Substitutions in a nanobody against Salmonella FliT

The starting design is a nanobody (VHH) with no reliably predicted position on its target, the flagellar protein FliT of Salmonella typhi. All structures and outcomes described here come from computation, and none has been measured in an experiment.

Target sequence: MTSTVEFINRWQRIALLSQSLLELAQRGEWDLLLQQEVSYLQSIETVMEKQTPPGITRSIQDMVAGYIKQTLDNEQLLKGLLQQRLDELSSLIGQSTRQKSLNNAYGRLSGMLLVPDAPGAS

Starting nanobody: QVQLVESGGGLVQAGGSLRLSCAASGFTFSSYTMAWFRRAPGKEREFVAAITARGSAAFYTDSVKGRFTISRDHAKNTVSLQMNSLRPEDTAVYYCAASRLFHLDGEDYDYWGQGTRVTVSA

Here is the predicted structure of the unmutated complex.
């Protein structure tokens, strides 16, 4: 398997995992979402560790850009659903040790989506 | 009782087409990622294609991209694999699989069918 094929596959995997995360959130399957998060984060780490192959063609760049766009679109929707979930839990539980633990778990997932956290809010 | 029952296998000449179908029962079909795997004679079982629980995204192994299409029908609780431009190397037993999470490795799928044989002659 060539390094170019591996490069494309890494981004394709990320795009599909982002879609899986979004679908889990849309169904309210929060425990499964946190489990799927593990493989999503591992896939992101792999992309950040591996070098982009030299000399990739415009066609391959466009394909990978499509996967990246799909991932970012999914993350934007996912970020909204995660924030809604956090607001819902905060409303029901109040500021407590459990709320701090939940904020930290969801905050780690959201940290991959670009949203800044509010330090000390927990 | 969970059941996945594949059908549509057979003998076909190279360049031909087949459509595999997998009928699912005994679980909430719309909550599961569906996948096709295959095992060629003397080889390990390998991933072919997967489709997310809602059917909004699909993933394919490189050797079948552009030739195979995975789809699902929630009204009939079926997943299908349209296989076009078949080659002798596509000869294998094809297995349907289901998981609540998205996986590319076979060890992580919860449910499996018995398989349907596809033979592609030169």

Residues are numbered sequentially along each chain, without an antibody numbering scheme. FliT residues are marked as the target's, and all others belong to the nanobody, whose binding loops are CDR1, CDR2 and CDR3. Each variant is made from, and compared with, the best design so far, called the current lead.

1. Q: What does S31R/R54S/S56A, spanning CDR1 and CDR2, do to the starting design? A: Predicted affinity rises sharply, and this variant becomes the current lead. The nanobody now has a defined position. S54 rests against target E23 and hydrogen-bonds to it through both backbone and side chain, while A56 lies against target Q19. R31 sits near the like charge of target R27, a possible cost. The substitutions arrive together, so none can be credited alone.

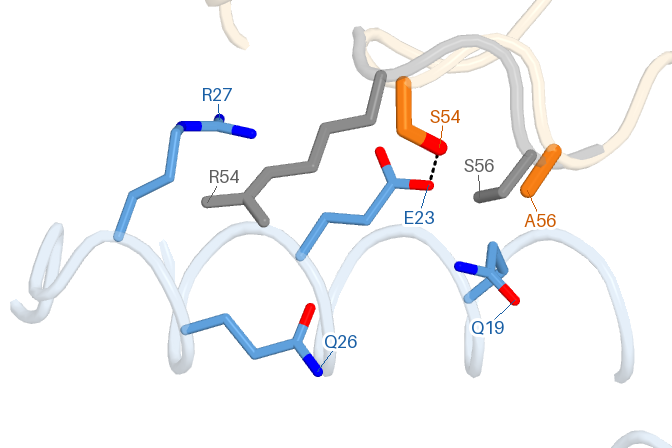
R54S and S56A near target Q19, E23, Q26 and R27, with old side chains in gray, new ones in orange and target residues in blue. Throughout, dashed lines are the polar contacts of just the one model drawn; a bond that most other predictions lack is treated as absent in the text.

2. Q: What happens when R31S returns serine to CDR1? A: The substitution is computed to be favorable and is carried forward. Where arginine brings a positive charge close to target R27, serine nestles against that residue and makes a backbone hydrogen bond to it. Relief of repulsion and a closer fit probably both contribute.

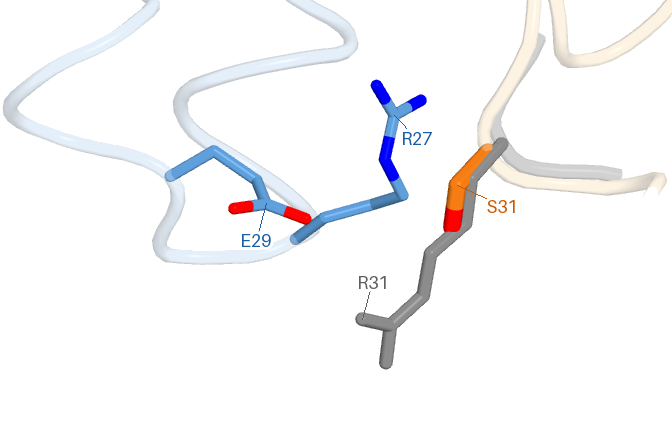
R31S beside target R27 and E29.

3. Q: How does S54H/L101I/F102H, in CDR2 and CDR3, fare? A: It is a far poorer predicted binder and is dropped. In the current lead, S54 hydrogen-bonds to target E23, L101 leans on target L32 and Q36, and F102 covers target L16 and L17 while making a backbone hydrogen bond to target Q36. The variant cannot be placed reliably. Polar histidine may suit those leucines less than phenylalanine does, but any of the substitutions could be responsible.

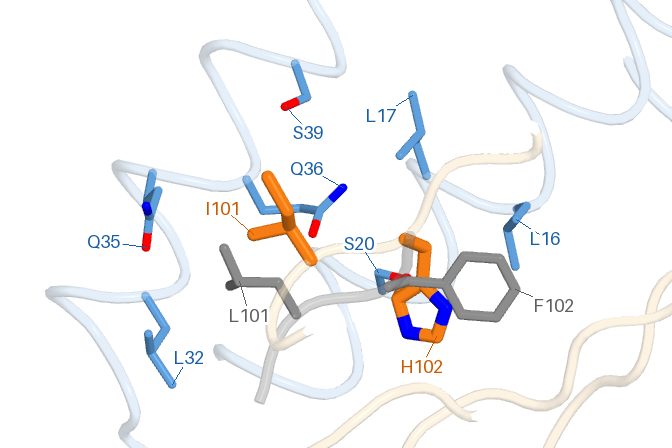
F102H and L101I among target L16, L17, L32, Q35 and Q36.

4. Q: What follows from A56N/A58W/L101H in the same two loops? A: Predicted affinity falls steeply, so the current lead stands. A56 only grazes target Q19 and E23, as A58 does target Q12 and L16, whereas L101 sits against target L32 and Q36. After the substitutions, no dependable binding position emerges. The larger CDR2 side chains may crowd the target helix, or histidine may be a poor substitute for a hydrophobic leucine.

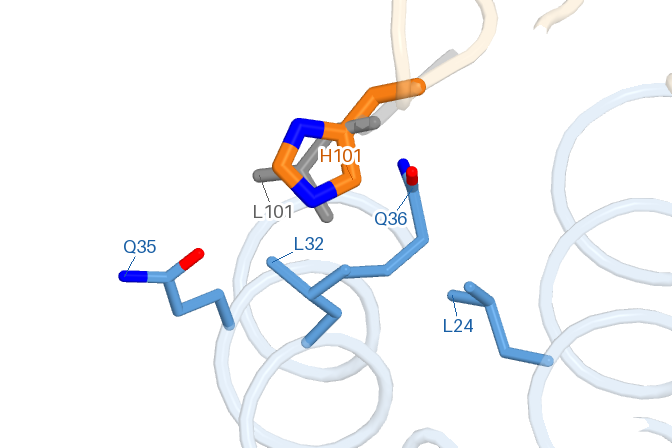
L101H with target L24, L32, Q35 and Q36.

5. Q: Does T52S/S54R/S99D, also in CDR2 and CDR3, help or hurt? A: It is expected to hurt greatly and is not kept. Beforehand, T52 and S54 both hydrogen-bond to target E23, and S99 has no lasting contact with FliT. Afterward, the nanobody's placement is uncertain. Arginine might seem a natural partner for glutamate, yet the starting design also has R54 and also lacks a defined position. This suggests, without isolating the cause, that position 54 needs a small residue.

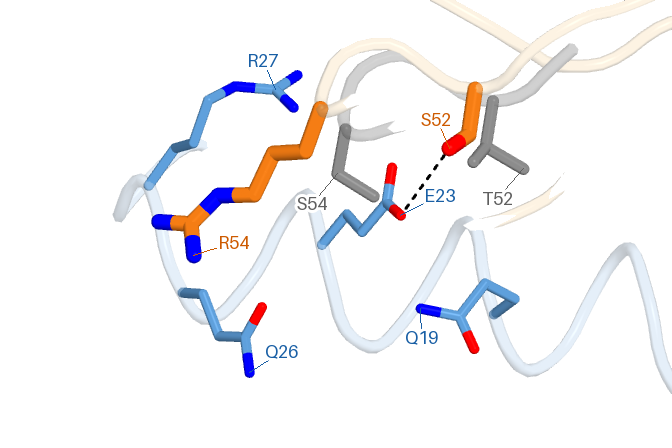
S54R and T52S near target Q19, E23, Q26 and R27.

6. Q: What is the effect of T52Y/A57Y/L101S, which puts tyrosines in CDR2 and serine in CDR3? A: It is predicted to destabilize the complex severely and is set aside. In the current lead, T52 hydrogen-bonds to target E23, A57 brushes target L16, Q19 and Q70, and L101 meets target L32 and Q36. The variant's modelled arrangement is too uncertain to interpret. Added bulk in CDR2 and lost hydrophobic surface in CDR3 are both plausible causes.

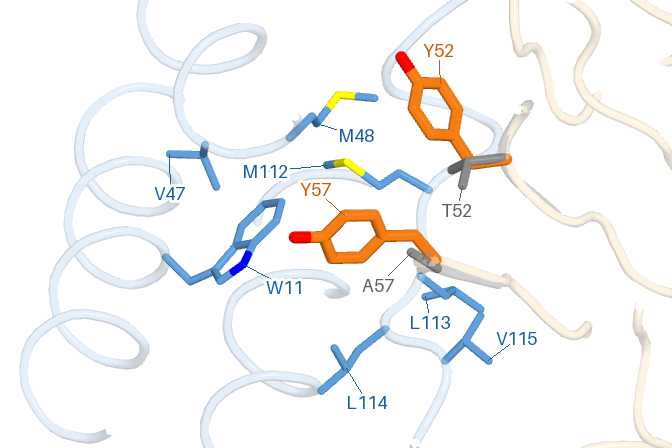
A57Y and T52Y, with the old binder laid onto the new pose, near target W11, V47, M48 and M112 to V115.

7. Q: How does A56D/R100E/L104I, which makes CDR2 and CDR3 more acidic, compare? A: It is computed to be strongly unfavorable, leaving the current lead in place. D56 replaces a lightly touching alanine with a negative charge near target E23, and the hydrogen bonds to that glutamate from T52 and the backbones of A53 and S54 disappear. E100 still contacts target L32 but lacks the salt bridge that R100 makes with target E29. I104 meets target R13 just as leucine does, so charge mismatch is the likelier explanation.

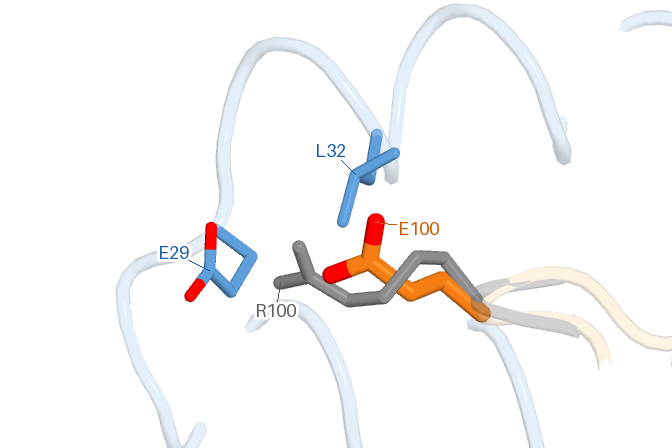
R100E beside target E29 and L32.

8. Q: What does S31Q do by itself in CDR1? A: Predicted affinity falls, and serine stays. Glutamine only skims target R27 and E29, giving up serine's backbone hydrogen bond and close fit to target R27. Elsewhere, T52 gains contact with target E23 and F59 with target A15 and Q70, but S54 fits less closely against target E23, and framework residues D62 and K65 lose their hydrogen bonds to target N9. Since glutamine is neutral, length appears to matter here apart from charge.

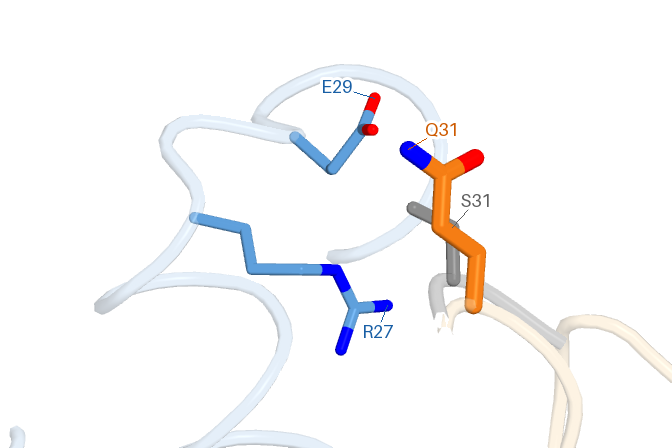
S31Q next to target R27 and E29.

9. Q: And S31A, at the same position? A: Predicted affinity is essentially unchanged, and the current lead keeps S31. Alanine preserves both the backbone hydrogen bond and the close contact with target R27. The serine hydroxyl therefore seems dispensable, as would be expected for a bond made through the backbone.

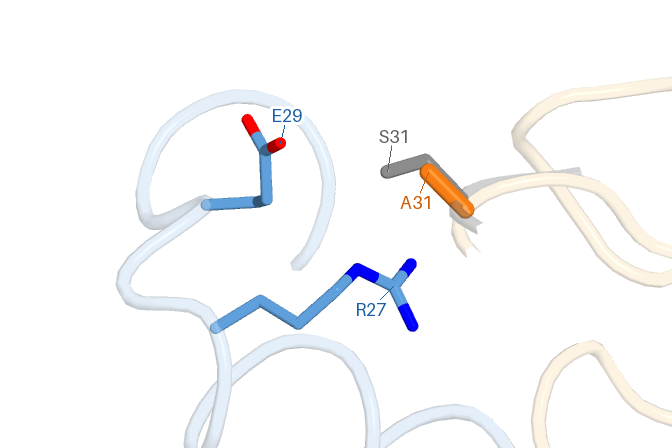
S31A with target R27 and E29.

10. Q: What comes of S31Y/A53R/L104M, one substitution in each loop? A: The variant is a much poorer predicted binder and is discarded. R53 keeps alanine's backbone hydrogen bond to target E23 and adds a salt bridge to it, contact with target E23 and L24, and a hydrogen bond to the backbone of target S20. M104 reaches target L16 as well as R13. However, R53 approaches the positive target R27, and Y31 touches that arginine without serine's backbone bond. The T52 hydrogen bond and S54 backbone bond to target E23 also vanish, along with the close fit of S54. The new contacts apparently cannot repay these losses.

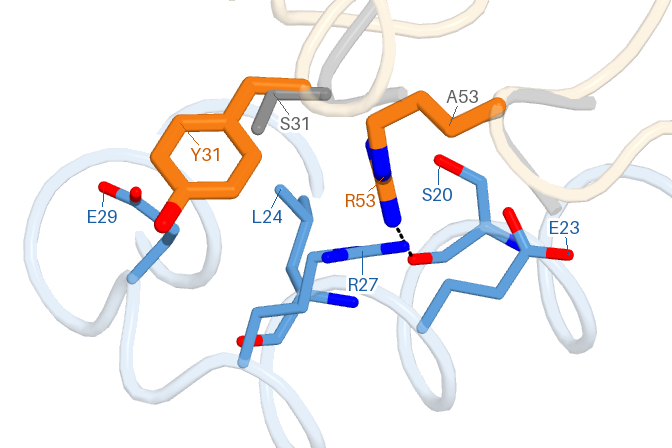
A53R and S31Y among target S20, E23, L24, R27 and E29.

11. Q: How does the complex respond to T33I in CDR1? A: The substitution is predicted to stabilize the complex and joins the current lead. Threonine has no persistent contact with FliT, and isoleucine only just reaches target S20. Meanwhile A56 gains a backbone hydrogen bond to target Q70, and L104 loses its contact with target R13. The direct contact is too faint to explain the gain, though the more hydrophobic side chain may adjust how the loops sit.

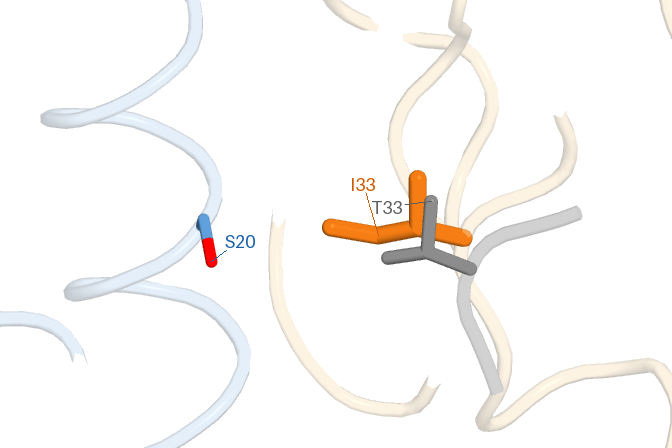
T33I near target S20.

12. Q: What does A58S, adding a hydroxyl in CDR2, change? A: It is computed to be about neutral, so A58 remains. Alanine lightly touches target Q12 and L16, while serine makes a backbone hydrogen bond to target Q12, and D62 picks up contact with target M1. A new hydrogen bond may bring little when it merely replaces bonds to water.

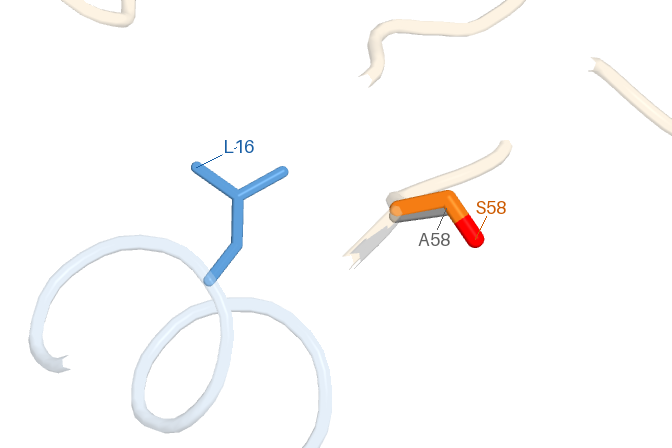
A58S beside target L16.

13. Q: What happens with L101S alone in CDR3? A: Predicted affinity falls a long way, and leucine is retained. L101 spans target L32, Q35 and Q36, but serine reaches only target Q36. The A56 backbone bond to target Q70 is also lost, although D62 gains contact with target M1 and R100 no longer sits near the like charge of target R27. This variant isolates position 101 and suggests that leucine's hydrophobic bulk anchors the loop. It may also account for part of the losses in variants 3, 4 and 6.

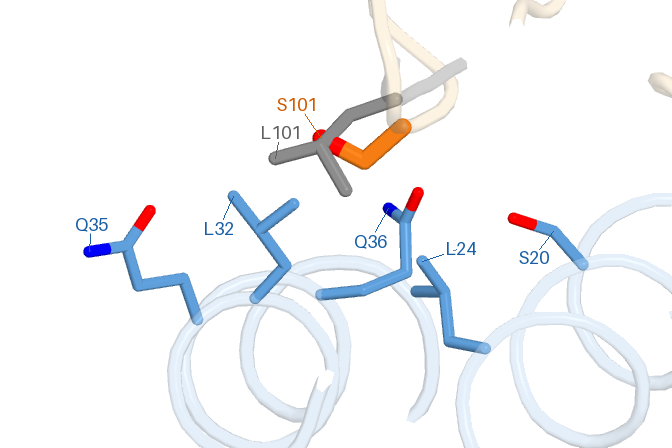
L101S among target S20, L24, L32, Q35 and Q36.

14. Q: Where does A57Q, in CDR2, leave the design? A: It is expected to hurt and is not adopted. Alanine now fits against target L16 and Q19. Glutamine keeps those contacts and extends to target A15, and D62 again meets target M1. However, the hydrogen bonds from the A56 backbone to target Q70 and from K65 to target N9 are lost, so the longer side chain may nudge nearby parts of the interface out of place.

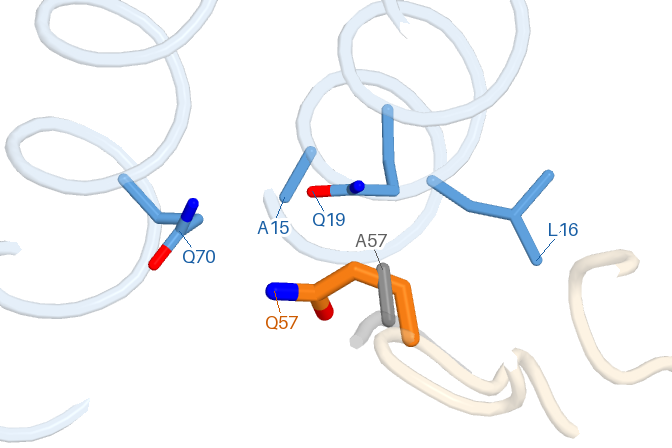
A57Q with target A15, L16, Q19 and Q70.

15. Q: How does S31N, placing an amide in CDR1, compare? A: It is about as good a predicted binder as the current lead, which stays. Asparagine retains serine's backbone bond and close contact with target R27 and adds a side-chain hydrogen bond to it. D62 gains contact with target M1, while F59 loses contact with target N9. Across the variants at position 31, what seems to count is being compact enough to keep the backbone bond.

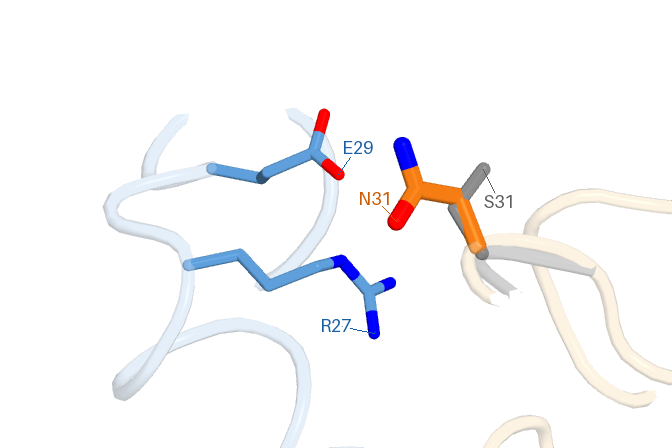
S31N beside target R27 and E29.

The best design overall is variant 11, which differs from the start by T33I/R54S/S56A. It is a far better predicted binder than the starting nanobody, and its interface is modelled with confidence.

Final nanobody: QVQLVESGGGLVQAGGSLRLSCAASGFTFSSYIMAWFRRAPGKEREFVAAITASGAAAFYTDSVKGRFTISRDHAKNTVSLQMNSLRPEDTAVYYCAASRLFHLDGEDYDYWGQGTRVTVSA

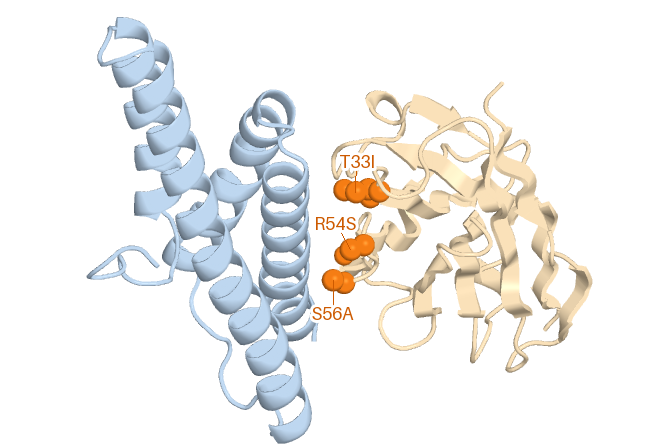
The whole final complex, with the target in pale blue, the binder in pale orange and the side chains of T33I/R54S/S56A as orange spheres.

Against this largely helical face of FliT, the predictions favor a CDR2 with compact side chains. The backbones of A53 and S54, together with the S54 hydroxyl, hydrogen-bond to target E23. T52, A56 and A57 lie along the surface around target L16 and Q19, and the A56 backbone bonds to target Q70. In CDR1, serine, alanine or asparagine at position 31 suits target R27, and isoleucine is preferred to threonine at position 33 for reasons the contacts leave unclear.

In CDR3, the clearest predicted preference is for leucine at position 101, against target L32, Q35 and Q36. The favored design also has a positive R100 paired with target E29 and an aromatic F102 over target R13, L16 and L17, though neither is varied alone. F59, D62 and K65 extend the interface around target V5, N9 and Q12, and their importance is untested.

The predictions argue against long side chains at positions 31 and 57 and against shrinking L101 to serine. Less certainly, because the evidence comes from combined substitutions, they disfavor bulky residues at positions 52 to 54 and acidic residues facing target E23 or E29. Extra contacts are not expected to help when they cost the hydrogen bonds already in place.